# Fitting a nanobody to the Kj12C-NDD and Kj12B-CDD surface

How can a nanobody cover greasy side chains that sit among charged ones? Burying the former releases water, but burying the latter is costly without a polar partner. This site, on NRPS Kj12C-NDD, NRPS Kj12B-CDD from Xenorhabdus stockiae, mixes both across helices, strands and loops. All structures and binding outcomes here are calculated, not measured.

Target: GIDAAQIVDEALEQGITLFVVNNRLQYETSRDSIPTELLNKWKQHKQELIDFLNQLDSEEQTKGSGSGSGSGSGSLLKEKRKHFQAEQNSSQEYLRGEI

Starting nanobody: QVQLVESGGGLVQAGDSLRLSCAASGRISYLYREAWFRQAPGKEREFVAAIRWIISKPYYADSVRGRFTISKDNAKNTVNLRMNSLKSEDTAIYYCAATGIGNREHSFPEENYYYWGQGTQVTVSS

Modelled complex:
Amino acid sequence: GIDAAQIVDEALEQGITLFVVNNRLQYETSRDSIPTELLNKWKQHKQELIDFLNQLDSEEQTKGSGSGSGSGSGSLLKEKRKHFQAEQNSSQEYLRGEI
Amino acid sequence: QVQLVESGGGLVQAGDSLRLSCAASGRISYLYREAWFRQAPGKEREFVAAIRWIISKPYYADSVRGRFTISKDNAKNTVNLRMNSLKSEDTAIYYCAATGIGNREHSFPEENYYYWGQGTQVTVSS
């Protein structure tokens, strides 16, 4: 059967990122549109893709490296909110949607 | 499986420009976002700028907007931070960080980045 990694790789080759937010499968791309056959394939394998992306995130979280340090206080919350606003305020056009 | 290496730090005068680079190697096809963070002495690490890997969409902290530019060189797999109009307040260790595709529900900025470089010192004297 079709492998979730192959579907994710296929999307990436087409310039489309698949990811999960609130346990829902989403995409983003600078393309003008999503090929219908890709969209149908993602819908058909939605739960398998969600499971793969969650597994991938879990594996990365346990194997990460570098000098990151966790905690902040109120200033971390301010930085988090500013980070969010900067992402939303970008004027570059792109498509984002839920599958 | 992703390695990040920063370069370009140094000592400059206020008003000068400086360019930092972050080279990514390993399994980079699954990268979602690369970012620069910085940490000044006695302060918490803070977000500076980030860029989406595939769509190359940049975003910035308010303190650097208009002065810093983040960009990606797809041929070299590097992310660059051009810093103009540097101020003494920009003095810090600058870290390159990256996160992969996957789940975005755990969205504290630093906790969302799984790969980190060693850091490069930027010192701005007045």

Numbering runs sequentially along each chain, not by an antibody scheme. Every mutation is in the binder, and each trial is made from and compared with the best design so far.

## Trial 1

Problem: What does serine 29 to arginine do in CDR1?

Solution: Predicted affinity increases, and the mutation is kept. Serine only grazes target Leu12, whereas arginine forms a salt bridge with target Asp9. Its reach and positive charge probably suit this acidic helix.

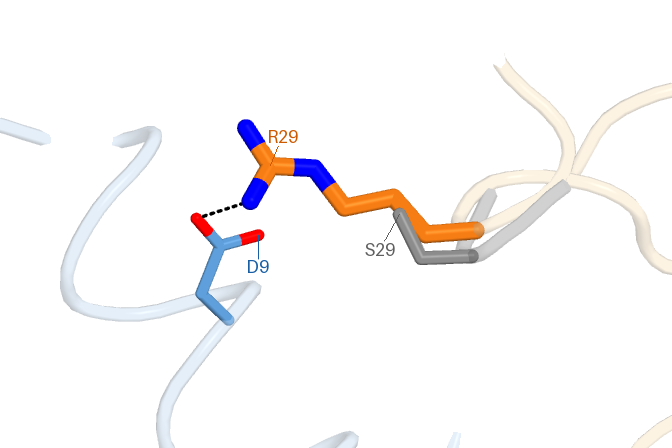
Serine 29 to arginine beside target Asp9, with the old side chain gray, the new one orange and the target blue. Here and below, any dashes link polar atoms that lie close in one sampled model; some don't hold up in repeat predictions, and the text doesn't count them.

## Trial 2

Problem: How do lysine 57 to threonine (CDR2) and tyrosine 114 to serine (CDR3) fare?

Solution: The modelled interaction gets weaker, so both are dropped. Position 57 stays marginal, but serine loses the tyrosine's packing against target Glu60 and Gln61. Binder Gly102 also loses its backbone hydrogen bond to target Val20. The missing ring is a plausible cause.

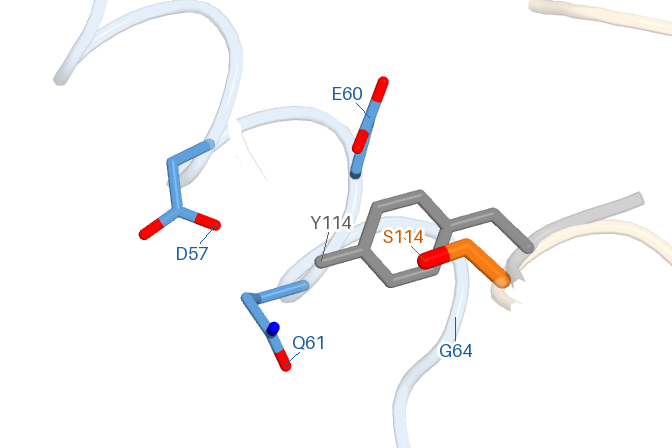
Tyrosine 114 to serine near target Asp57, Glu60 and Gln61.

## Trial 3

Problem: What follows from glycine 102 to valine and tyrosine 115 to aspartate in CDR3?

Solution: The calculation strongly disfavors the pair, which is discarded. Glycine bonds to the backbone of target Val20 and tyrosine to target Glu60, but the variant cannot be placed reliably. Valine may crowd the loop, or aspartate may repel Glu60.

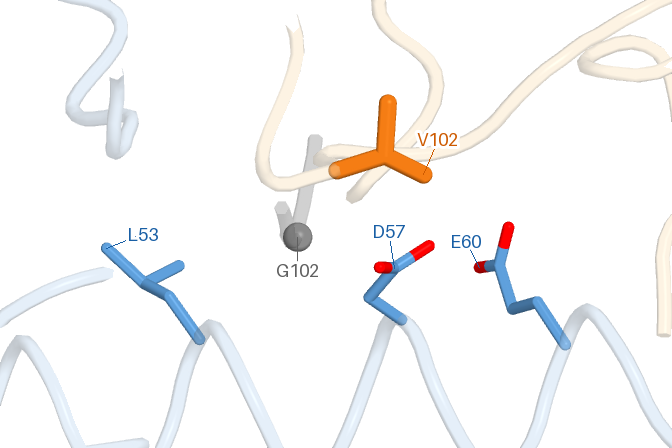
Glycine 102 to valine near target Leu53, Asp57 and Glu60.

## Trial 4

Problem: What about arginine 27 to phenylalanine (CDR1) with phenylalanine 108 to histidine (CDR3)?

Solution: Predicted affinity is about the same, and neither is kept. The binder shifts, but position 27 still has no lasting contact, and either ring at 108 merely brushes target Lys80.

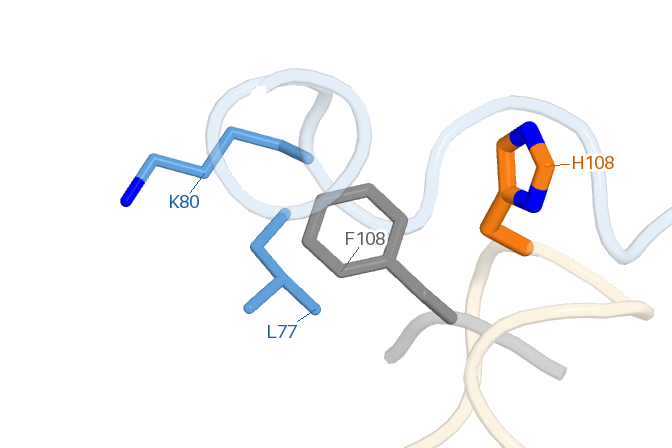
Phenylalanine 108 to histidine near target Leu77 and Lys80.

## Trial 5

Problem: What does isoleucine 101 to leucine change in CDR3?

Solution: This design is more likely to bind, by the model, and is carried forward. Isoleucine rests against target Thr17, Leu53 and Leu56. In a shifted pose, leucine meets target Phe19 and Leu53 and pairs backbones with Val20. Moving the branch away from the backbone may let the loop settle against this strand.

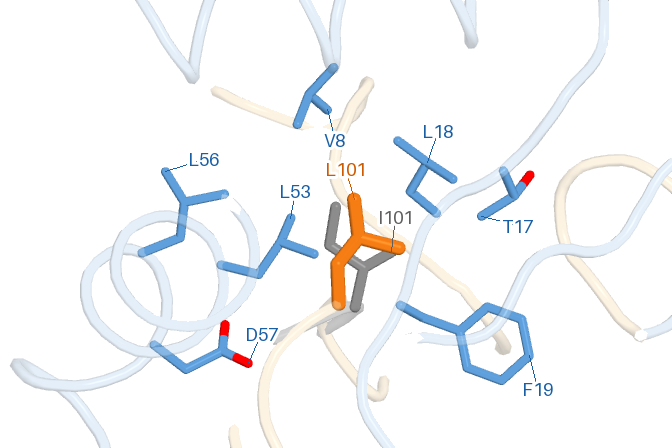
Isoleucine 101 to leucine among target Thr17, Phe19, Leu53 and Leu56.

## Trial 6

Problem: How does proline 58 to threonine affect CDR2?

Solution: The modelled interaction holds level, so proline stays. It has no stable contact, and threonine only skims target Ser90, suggesting a peripheral position.

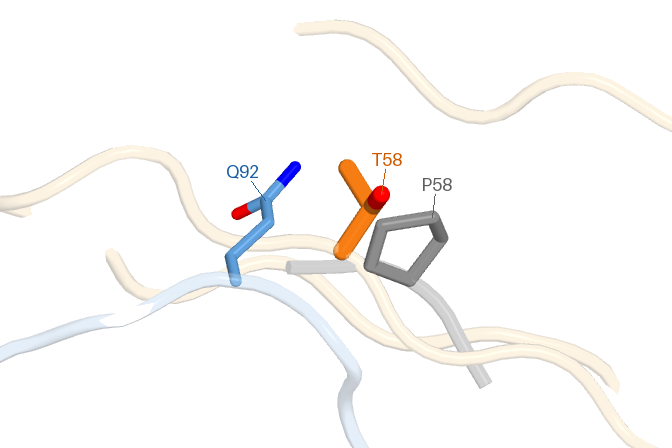
Proline 58 to threonine near target Gln92.

## Trial 7

Problem: What happens with arginine 27 to proline and tyrosine 32 to glycine in CDR1?

Solution: Predicted affinity decreases sharply, and both are dropped. Position 27 gives up only a faint contact with target Leu56. Glycine, however, loses the ring against target Phe19 and the hydrogen bond to Glu28, and binder Leu101 loses its Phe19 and Val20 contacts. Tyrosine's removal probably matters, though proline could also distort the loop.

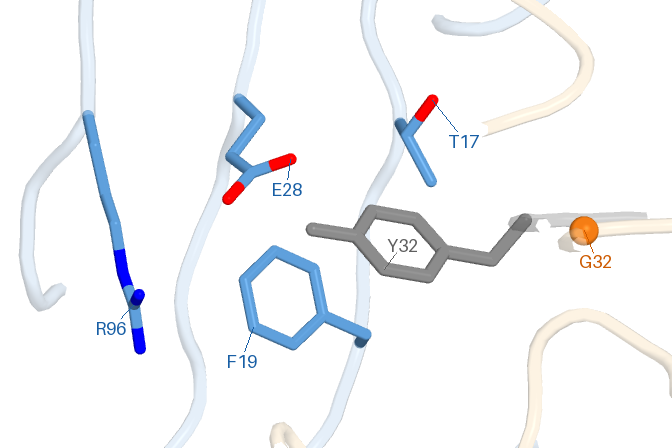
Tyrosine 32 to glycine near target Phe19 and Glu28.

## Trial 8

Problem: How does CDR2 respond to isoleucine 54 to histidine and lysine 57 to isoleucine?

Solution: The calculation favors the pair, and both are kept. Histidine lies against target Leu12 and Thr17, where isoleucine made only glancing contact. Position 57 moves from target Ser91 to Gln92 and Tyr94, whose ring suits a nonpolar neighbor. Binder Arg52 also regains a salt bridge with target Glu87. Neither mutation can be credited alone.

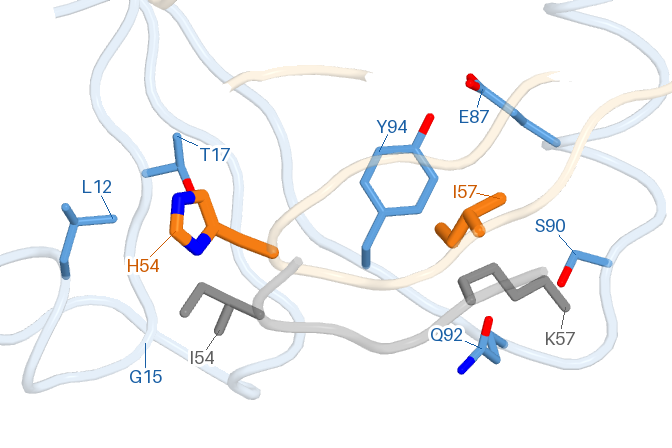
Isoleucine 54 to histidine and lysine 57 to isoleucine near target Leu12, Thr17, Gln92 and Tyr94.

## Trial 9

Problem: What comes of arginine 29 to serine (CDR1) with glycine 102 to aspartate (CDR3)?

Solution: Binding is far less likely, by the model, and both are discarded. No dependable pose emerges. Serine cannot make the salt bridge to target Asp9, and aspartate brings negative charge where glycine's backbone bonded to target Asp57. Since the starting design docks with Ser29, suspicion falls on position 102.

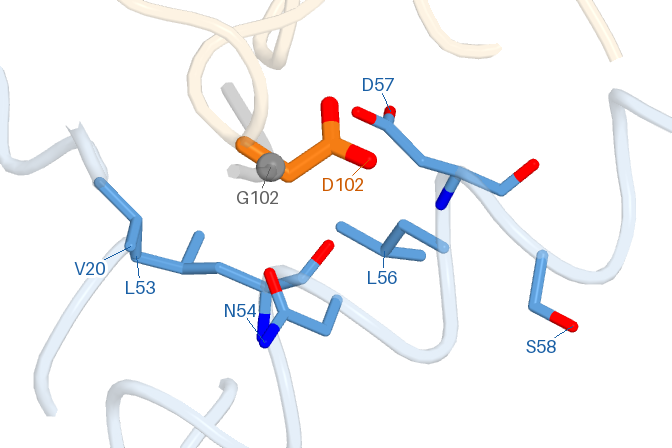
Glycine 102 to aspartate, laid onto the earlier pose, near target Val20 and Asp57.

## Trial 10

Problem: What is the effect of serine 56 to proline in CDR2?

Solution: Predicted affinity hardly moves, and serine stays. Proline gives up only a light touch on target Gln92, so little seems to depend on this side chain.

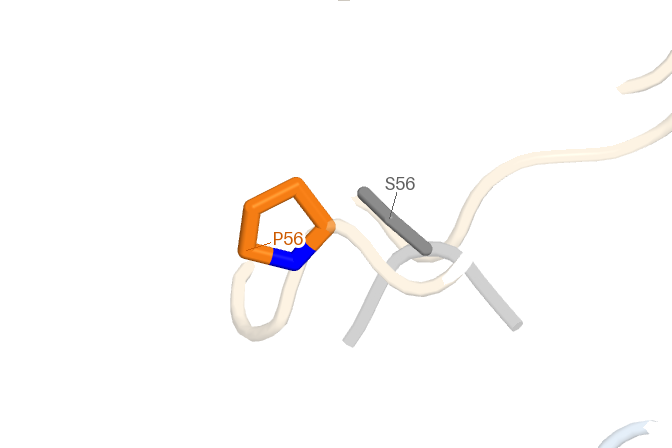
Serine 56 to proline, with no target residue close enough to draw.

## Trial 11

Problem: How does arginine 27 to asparagine fare in CDR1?

Solution: The calculation is indifferent, so arginine remains. Asparagine loses a salt bridge with target Glu59. That pairing comes and goes between models and may contribute little.

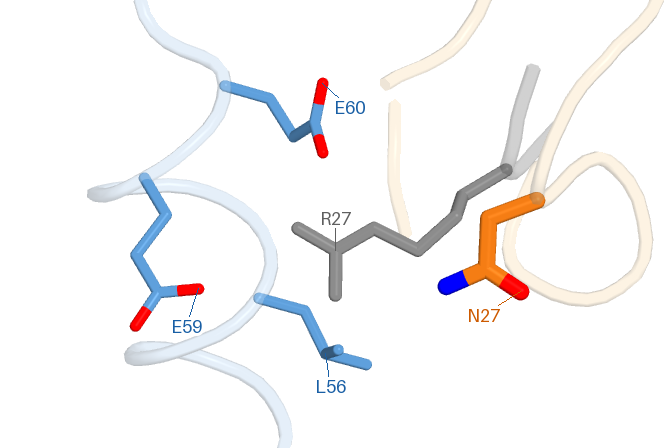
Arginine 27 to asparagine near target Leu56, Glu59 and Glu60.

## Trial 12

Problem: What do arginine 33 to serine (CDR1) and histidine 106 to aspartate (CDR3) do together?

Solution: The modelled interaction is essentially unchanged, and neither is kept. Serine loses a slight contact with target His83. Aspartate, where histidine grazed target Val21 and Asn22, leans on Val21 and pairs with target Arg96. The shifted binder also loses Tyr32's contacts with target Glu28, so gains and losses may cancel.

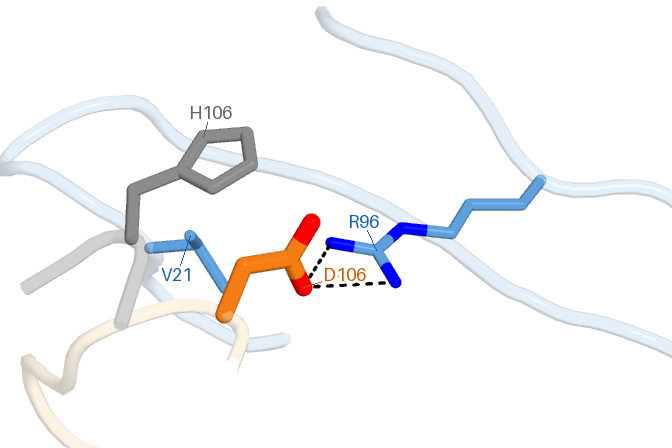
Histidine 106 to aspartate near target Val21 and Arg96, with the old binder laid onto the new pose.

## Trial 13

Problem: What follows from leucine 101 to phenylalanine and proline 109 to valine in CDR3?

Solution: Predicted affinity decreases, so both are dropped. Phenylalanine keeps leucine's contacts and adds target Val8, Leu12 and Thr17, while valine loses a faint contact with target Leu76. Binder Asn103 loses its hold on target Val20 and Asn23. The larger ring may displace the loop, or proline's rigidity may be missed.

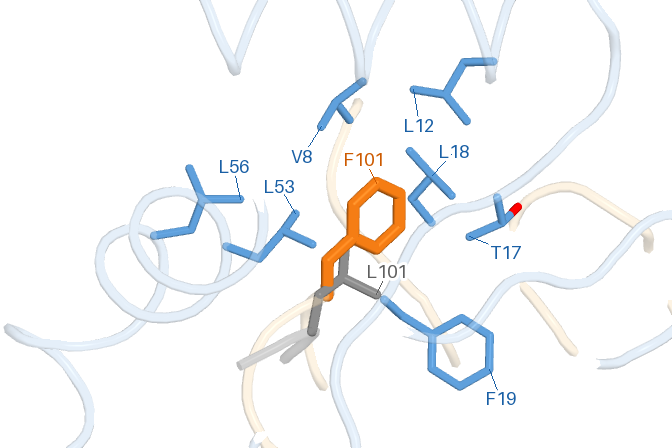
Leucine 101 to phenylalanine among target Val8, Leu12, Phe19 and Leu53.

## Trial 14

Problem: How does CDR3 take arginine 104 to valine with histidine 106 to aspartate?

Solution: The modelled interaction gets stronger, and both are carried forward. Valine keeps the backbone bond to target Val20, loses the one to Asn22, and nestles against Phe19 and Val21, a natural match for a nonpolar branch. In the shifted pose, aspartate lies against target Lys80 and Phe84. It brought no net gain in trial 12, hinting that valine or the combination matters.

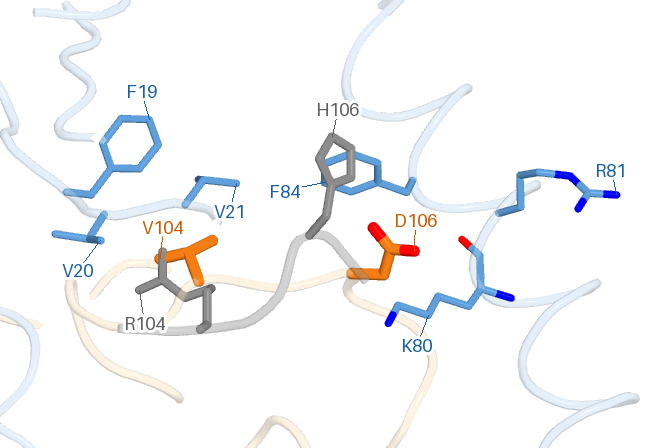
Arginine 104 to valine and histidine 106 to aspartate near target Phe19, Val21, Lys80 and Phe84, with the old binder laid onto the new pose.

## Trial 15

Problem: What about tyrosine 59 to arginine (CDR2) with tyrosine 115 to arginine (CDR3)?

Solution: Binding is about equally likely, by the model, and both tyrosines stay. Position 59 loses contact with target Ala86 and Glu87. Position 115 trades its packing and its hydrogen bond to target Asp57 for a salt bridge with Glu60, which may compensate.

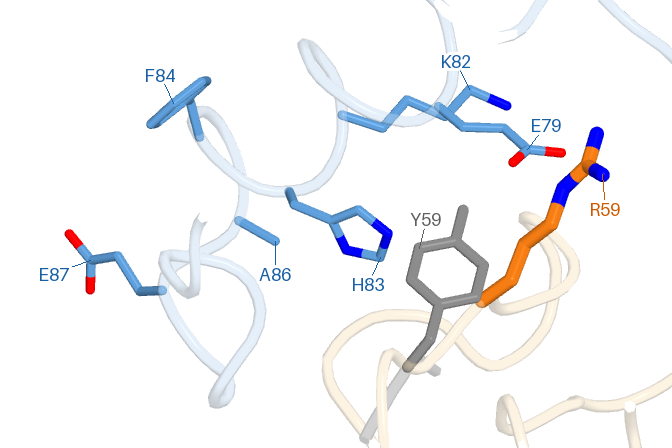
Tyrosine 59 to arginine near target His83, Ala86 and Glu87.

## Trial 16

Problem: What does leucine 101 to tyrosine do in CDR3?

Solution: Predicted affinity decreases steeply, and leucine stays. In a shifted pose, tyrosine touches target Thr17 and Leu53 but loses Phe19 and the backbone bond to Val20. Its bulk and polar hydroxyl probably fit this greasy patch poorly.

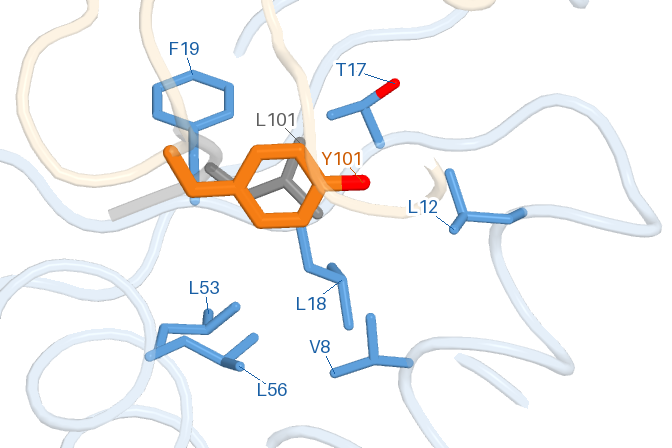
Leucine 101 to tyrosine among target Thr17, Phe19 and Leu53.

## What this target wants

The overall best design comes from trial 14 and carries Arg29, His54, Ile57, Leu101, Val104 and Asp106. Its predicted affinity is far above the start's, and its interface is modelled with confidence.

Final nanobody: QVQLVESGGGLVQAGDSLRLSCAASGRIRYLYREAWFRQAPGKEREFVAAIRWHISIPYYADSVRGRFTISKDNAKNTVNLRMNSLKSEDTAIYYCAATGLGNVEDSFPEENYYYWGQGTQVTVSS

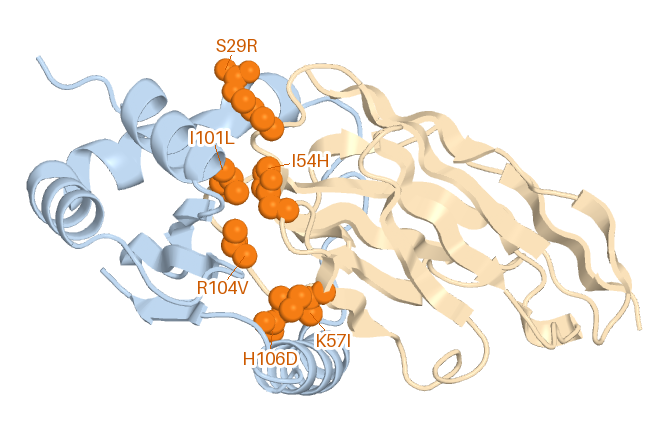
The final complex, with the target pale blue, the binder pale orange and the changed side chains as orange spheres.

The predictions favor aliphatic side chains at binder positions 101 and 104, covering target Phe19, Leu53 and Val21 while their backbones bond to Val20. They favor arginine at 29 opposite target Asp9 and, as a pair, histidine at 54 by target Leu12 and isoleucine at 57 by Tyr94.

Inherited tyrosines carry much of the remaining modelled interface: Tyr30 against target Val8, Leu12 and Phe52, Tyr32 against Phe19 and Glu28, and Tyr114 against Asp57 and Gln61. Binder positions 27, 56 and 58 look more forgiving.

The calculations argue against tyrosine at 101. Less certainly, because these changes came in pairs, they also argue against phenylalanine there, replacing Gly102, and shrinking Tyr32 or Tyr114.